Side-chain replacements in a minibinder against a Nannocystis protein

The surface covered by the binder consisted of glycine-rich strands bordered by hydrophobic loops and a short helix. It belonged to a virulence-associated protein from Nannocystis, possibly a single domain of it. Structures and binding changes alike were computed, not measured, and reflect a model's assessment of each interface.

Target: MSTIISRDIVAHDLRSALHGKLDPAKLDEACRKICATSTSYSANGSVASFIFYLQFQVNITTSGGKSFNGKAGGASTPGGGALYGDVYTDNLDLLYRATHSFQFTGTPVYFSLVFFDGSSNVLGTFQSGAVSIVSGIGGGTGSWS

Starting binder: QRLRRLSRRELRRERRRELRRLNRKVMADDDEDLERDDRRIYRRFMEQVREEGRETGDYRAVFRELLREAMEEMREVLREFFAQ

The two are predicted to dock like this:
């Protein structure tokens, strides 16, 4: 439970980012999953921000864990850094198979990615304490390999 | 004088269109020239920061406000990713 405080903040920020944009039922379910999912996997990663274009990596560090690589459009401060945190999901194999897109939020206190399938259902999240000056919002596509 | 080529509202609309184009490339898995597109958008963004910062004397505050506006514009673009 390394990010108890940030999970409520992550859900609030996701709702703020997608309110009126994503189907309300899907948004409610996404926020519920973010707050309720208790299964986590240790992970690290990186972000590189060119302000409006960003690149992400998230590595699940347990034995046999896969790596996410994603690219995003966004609006964020420039910079980059290492991310240390956890991936939360109730179905790791589904996360690996079905991830199509993601939404990211960075603030001075945390960084998160929310992973979606091709129908905008939440598959899991990566949640990290802030390690760099990358602050912003955006979304993109990526996959696990 | 080049100060008034576009109004502030017009600059915001242009940036939103550019952000949308960049994100469509990302969604299509089209990596061609993403860094060049970013540099063009960034250059225009920073030109506005410099121009408005000269007027107010507070470049950091202008940067923060314009970035906040870009984040609002990005929220609108995100709708296209997730409203499929």

The 84-residue binder had three helices. The first two lay against target F52 and Y53, while the third crossed the strands toward target L18. Each mutant was made from the working design, the best so far, and compared with it.

1. In this model, D38E with L78E appeared to leave the binder worse at binding. In helix 2, D38 had hydrogen-bonded to the backbone of target F52 and Y53; the longer glutamate lost both bonds. In helix 3, E78 exchanged leucine's contact with target L18 for a hydrogen bond to target Q103. Either loss could have been responsible.

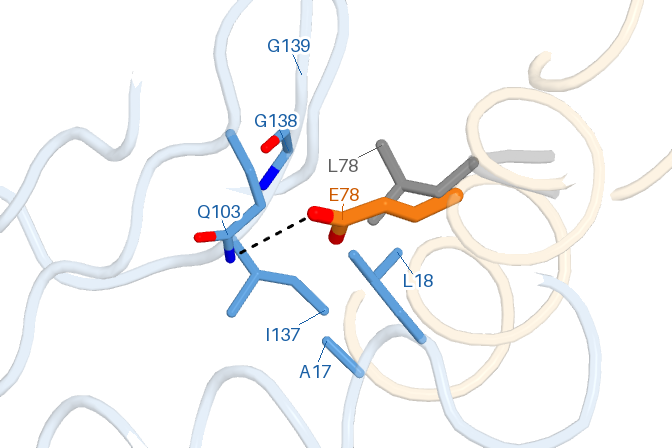
L78E near target L18, Q103 and G138, with the old side chain gray, the new one orange and target residues blue. Throughout, dashed lines are the polar contacts of just the one model drawn; the description keeps to bonds found in a majority of the models.

2. Per the model, N23Y, V26Y and M71W together probably lowered affinity. In helix 1, Y23 gained a hydrogen bond to the target G74 backbone, but Y26 lost valine's backbone bond to target T141. In helix 3, W71 kept target I137 while losing A75 and G136. Three large rings may have been too bulky here.

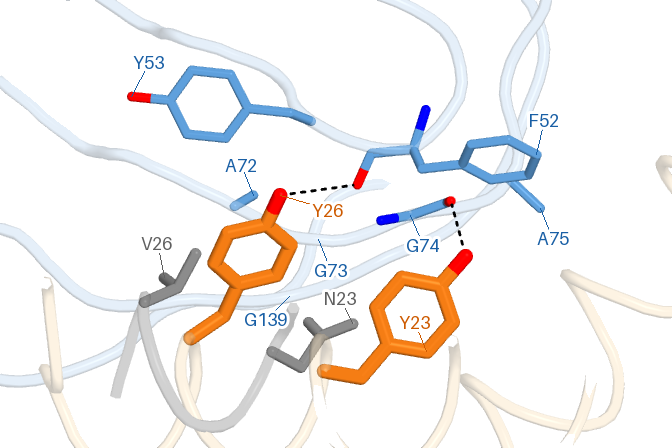
V26Y and N23Y near target F52, Y53, G73 and G74.

3. V26T was predicted to weaken binding. Threonine retained the backbone bond to target T141 and the contacts with K71 and A72, but lost G140. Since it resembles valine with a hydroxyl in place of a methyl group, the site seemed to prefer a nonpolar side chain.

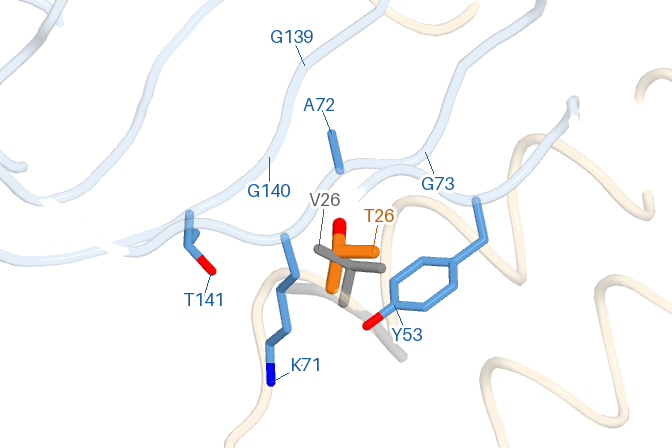
V26T beside target K71, A72, G140 and T141.

4. Predicted affinity for the Y42E mutant went up. This helix 2 tyrosine had rested on target I51 and F52, whereas glutamate touched only I51. The contacts did not explain the gain, though the ring was evidently dispensable. Y42E entered the working design.

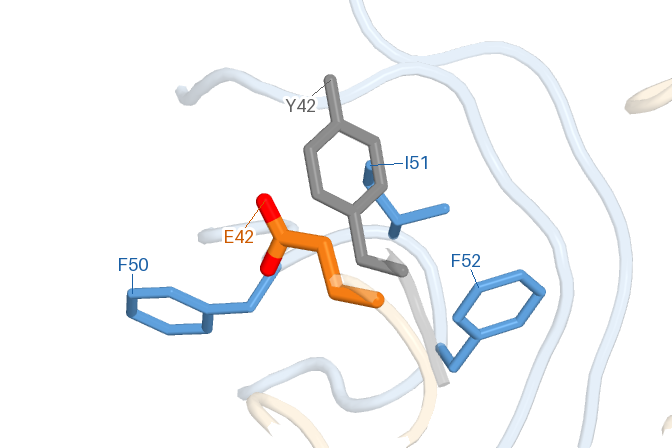
Y42E beside target I51 and F52.

5. The binder with M71Q was expected to roughly match the working design. Glutamine preserved methionine's contacts with target A75 and I137, lost G136, and hydrogen-bonded to the A75 backbone. A flexible polar side chain of similar size thus seemed acceptable, but M71 was retained.

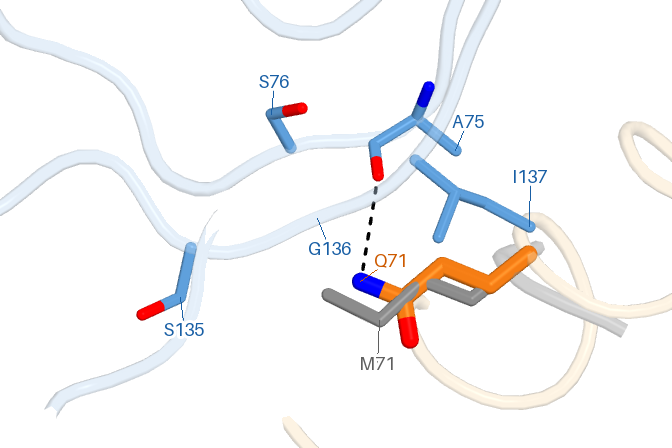
M71Q beside target A75, G136 and I137.

6. In this model, F45Y appeared to leave the binder far worse at binding. Both rings lay against target F52 from helix 2, so the contacts offered no explanation. The added hydroxyl may have been crowded, or buried without a hydrogen-bond partner.

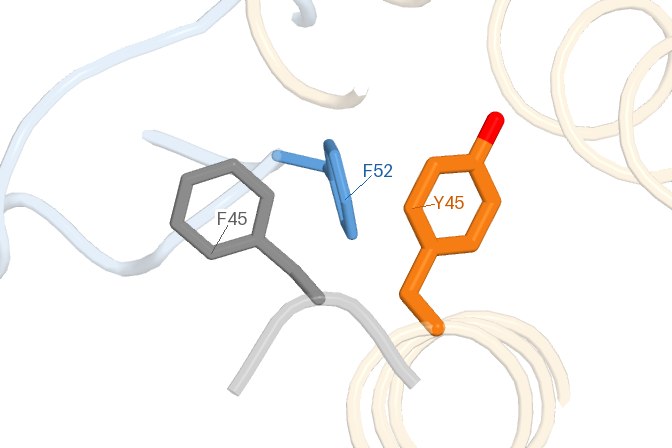
F45Y beside target F52.

7. Per the model, L19V, M27T and A70L together probably lowered affinity sharply. In helix 1, L19 had touched target F52, and M27 target G140 and T141. In helix 3, A70 had only grazed target F52 and A75. The mutant could not be placed reliably on the target, so its contacts were unknown.

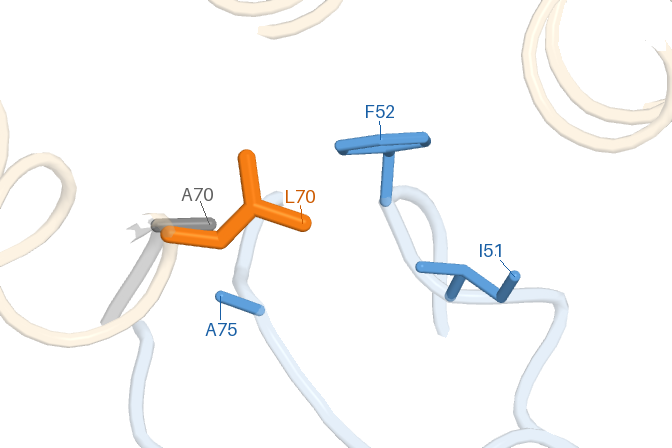
A70L near target I51, F52 and A75.

8. The combination of M27Q, D29E and A70K was predicted to weaken binding greatly. D29, in the loop after helix 1, had formed a salt bridge with target K71. Glutamate conserved that charge, while the other replacements put polar groups at nonpolar positions. Again no dependable complex emerged. Both this mutant and the previous one altered M27 and enlarged A70, but neither isolated a cause.

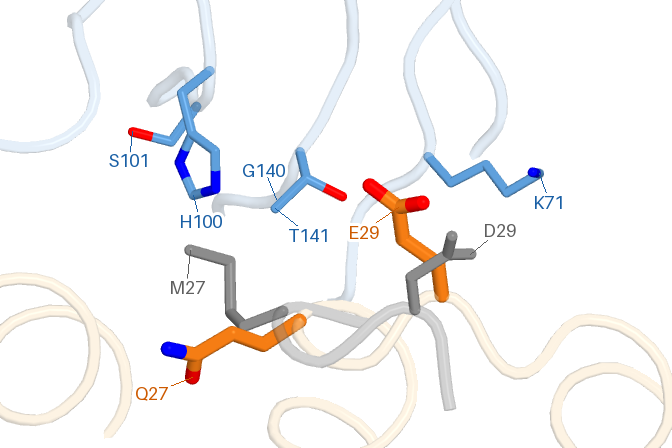
M27Q and D29E near target K71, G140 and T141.

9. Predicted affinity for the M74G mutant fell steeply. From helix 3, methionine had covered target G73, G74, I137 and G138; glycine made no lasting contact. New contacts from binder L78 and R79 did not compensate. Target glycines leave the backbone exposed, and a long nonpolar side chain probably filled the space above them. Glycine may also have destabilized the helix.

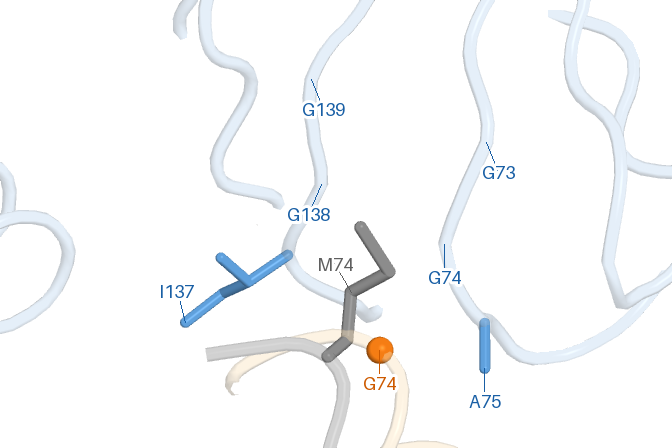
M74G near target G73, G74, I137 and G138.

10. The binder with F82Y was expected to underperform the working design. Near the end of helix 3, phenylalanine had contacted target L18 and F116. Tyrosine kept L18 and hydrogen-bonded to the target F102 backbone, but lost F116. The new bond apparently did not repay the lost packing.

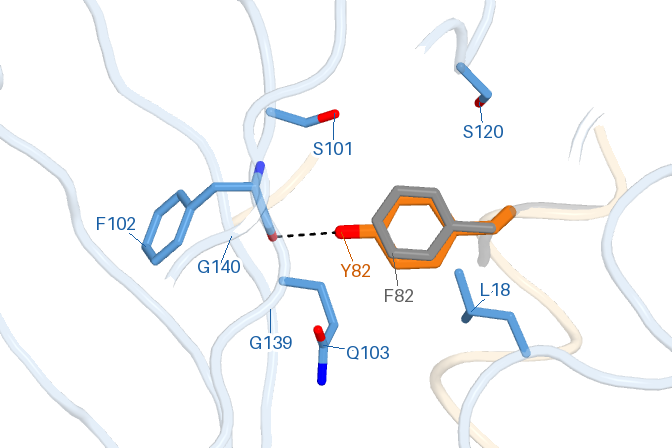
F82Y near target L18, F102 and Q103.

11. In this model, I41R, L67I and F82L together appeared to leave the binder far worse at binding. R41 in helix 2 still touched target F52, and L82 kept target L18 and F116. In helix 3, L67 had lain along target A75, S76 and T77, whereas isoleucine merely brushed I51 and S76. This was the clearest loss of contact, although the charge of R41 could also have mattered.

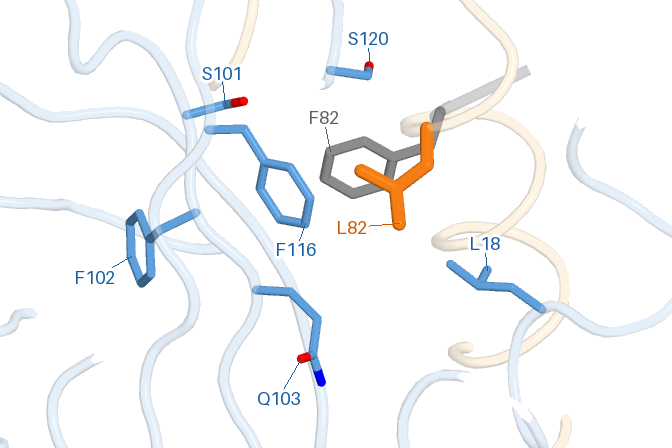
F82L near target L18, F116 and S120.

12. Per the model, A70I probably lowered affinity by a wide margin. Isoleucine pressed on target F52 and A75, which alanine had hardly reached, while binder V26 lost target G140. Added contact was therefore no guarantee of improvement. Together with the leucine and lysine mutants, this suggested that position 70 had little room to spare.

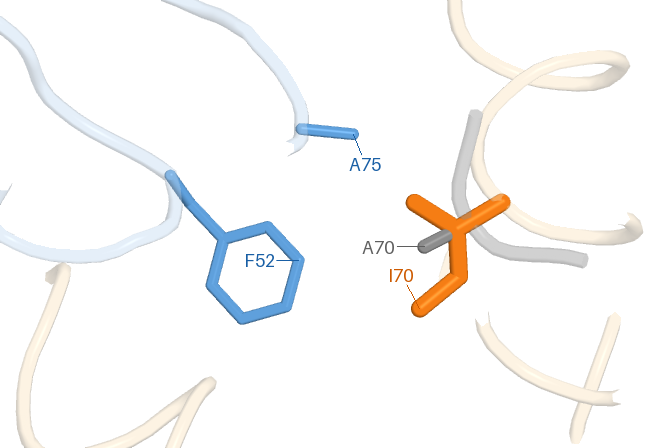
A70I beside target F52 and A75.

13. The combination of L19Y, F63L and L67Q was predicted to weaken binding severely. The original residues had contacted, respectively, target F52, P78 and the stretch from A75 to T77, the last two from helix 3. No trustworthy binding arrangement was found. Changing the size or polarity of three hydrophobic contacts at once may have disturbed the fit.

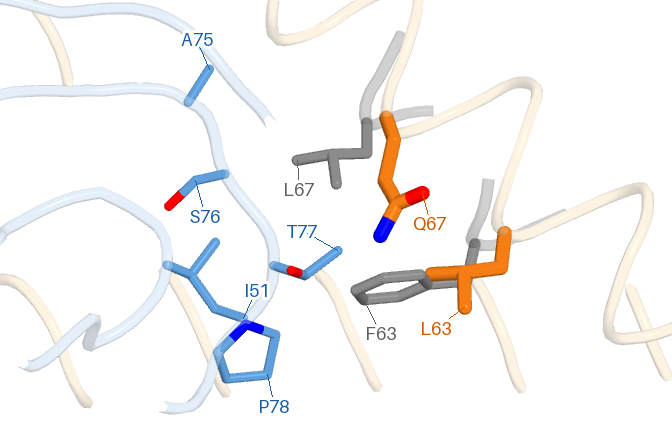
L67Q and F63L near target A75, S76, T77 and P78.

14. Predicted affinity for the L78P mutant went down. Leucine's contact with target G138 disappeared, and binder M74, one turn away, lost target G73, I137 and G138. Proline cannot donate a backbone hydrogen bond and probably distorted helix 3, spreading the effect to its neighbor.

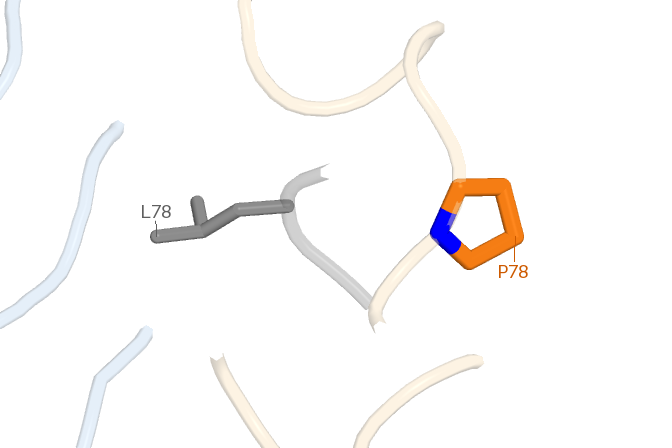
L78P, with the old binder laid onto the new pose and no target residue close enough to draw.

15. The binder with V26I and E47L was expected to outbind the working design. Isoleucine kept all of valine's contacts and also reached target Y53, although binder L22 lost target F52. Position 47, in helix 2, made no persistent target contact with either side chain. Fuller packing at position 26 was a plausible cause, but an indirect effect of L47 could not be excluded. Both replacements were carried forward.

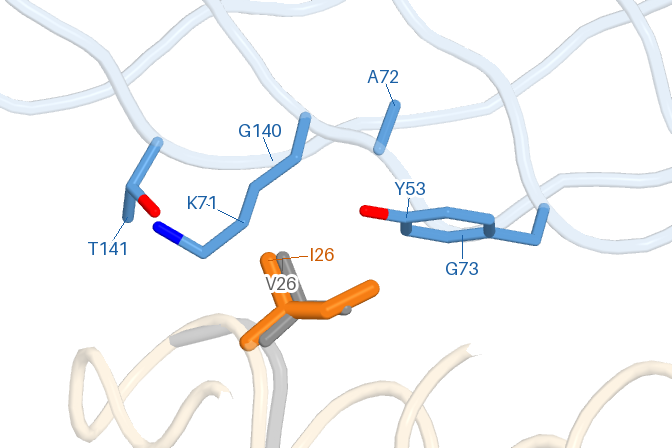
V26I beside target Y53, K71, A72 and G140.

16. In this model, I41A with F82R appeared to leave the binder no better or worse at binding. Alanine still touched target F52. Arginine kept phenylalanine's contacts with target L18 and F116 and hydrogen-bonded to target S101, Q103 and S120. Its long side chain seemed to supply both packing and polar contacts, though the two replacements might have offset each other. Neither was adopted.

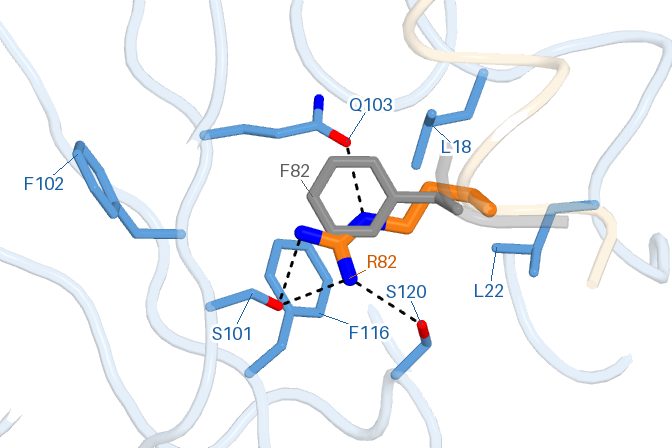
F82R near target L18, S101, Q103, F116 and S120.

17. Per the model, Q1H, N23S and D38N together probably boosted affinity. The N-terminal residue had no stable target contact before or after, and S23 gave up asparagine's faint contacts with target G73 and G139. In the working design, D38 had bonded only to the target Y53 backbone; N38 bonded to the backbone of F50, F52 and Y53. An amide can both donate and accept hydrogen bonds, which may have suited this loop, although D38N was not tested alone. All three were kept.

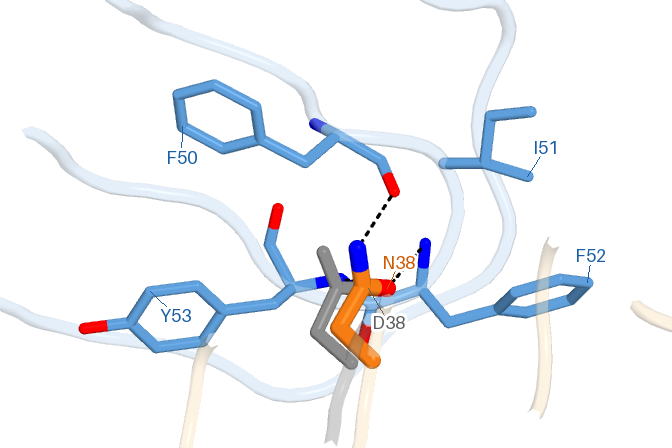
D38N beside target F50, I51, F52 and Y53.

This mutant was the best design overall, carrying Q1H, N23S, V26I, D38N, Y42E and E47L. It had a confidently modelled interface and was predicted to bind far better than the starting binder.

Final binder: HRLRRLSRRELRRERRRELRRLSRKIMADDDEDLERDNRRIERRFMLQVREEGRETGDYRAVFRELLREAMEEMREVLREFFAQ

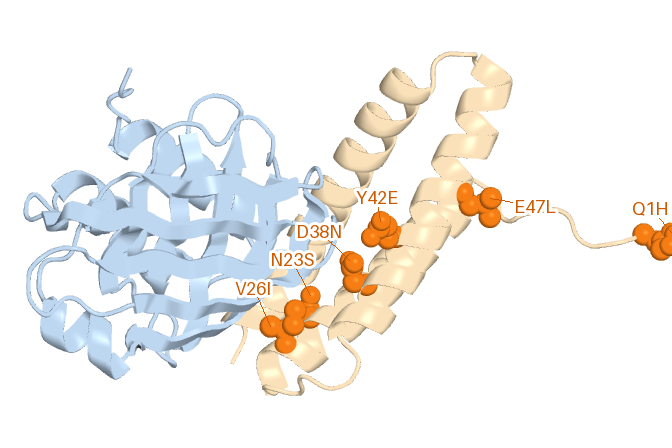
The whole final complex, with the target pale blue, the binder pale orange and side chains differing from the start as orange spheres.

The predictions favored nonpolar cover for the target's glycine-rich strands, with methionine at binder position 74 and isoleucine at 26. Target F52 was best met by phenylalanine at binder 45, with alanine at 70. Binder L19, L67 and L78 supplied further packing, and D29 and D31 paired with target K71. At binder 38, the favored design offered a short amide to the target's loop backbone, and at 42, glutamate was preferred to tyrosine. Position 71 accepted methionine or glutamine, while 82 took phenylalanine, or possibly arginine, against target L18 and F116. The predictions argued against bulk at 70, threonine at 26, tyrosine at 45 or 82, glycine at 74 and proline at 78.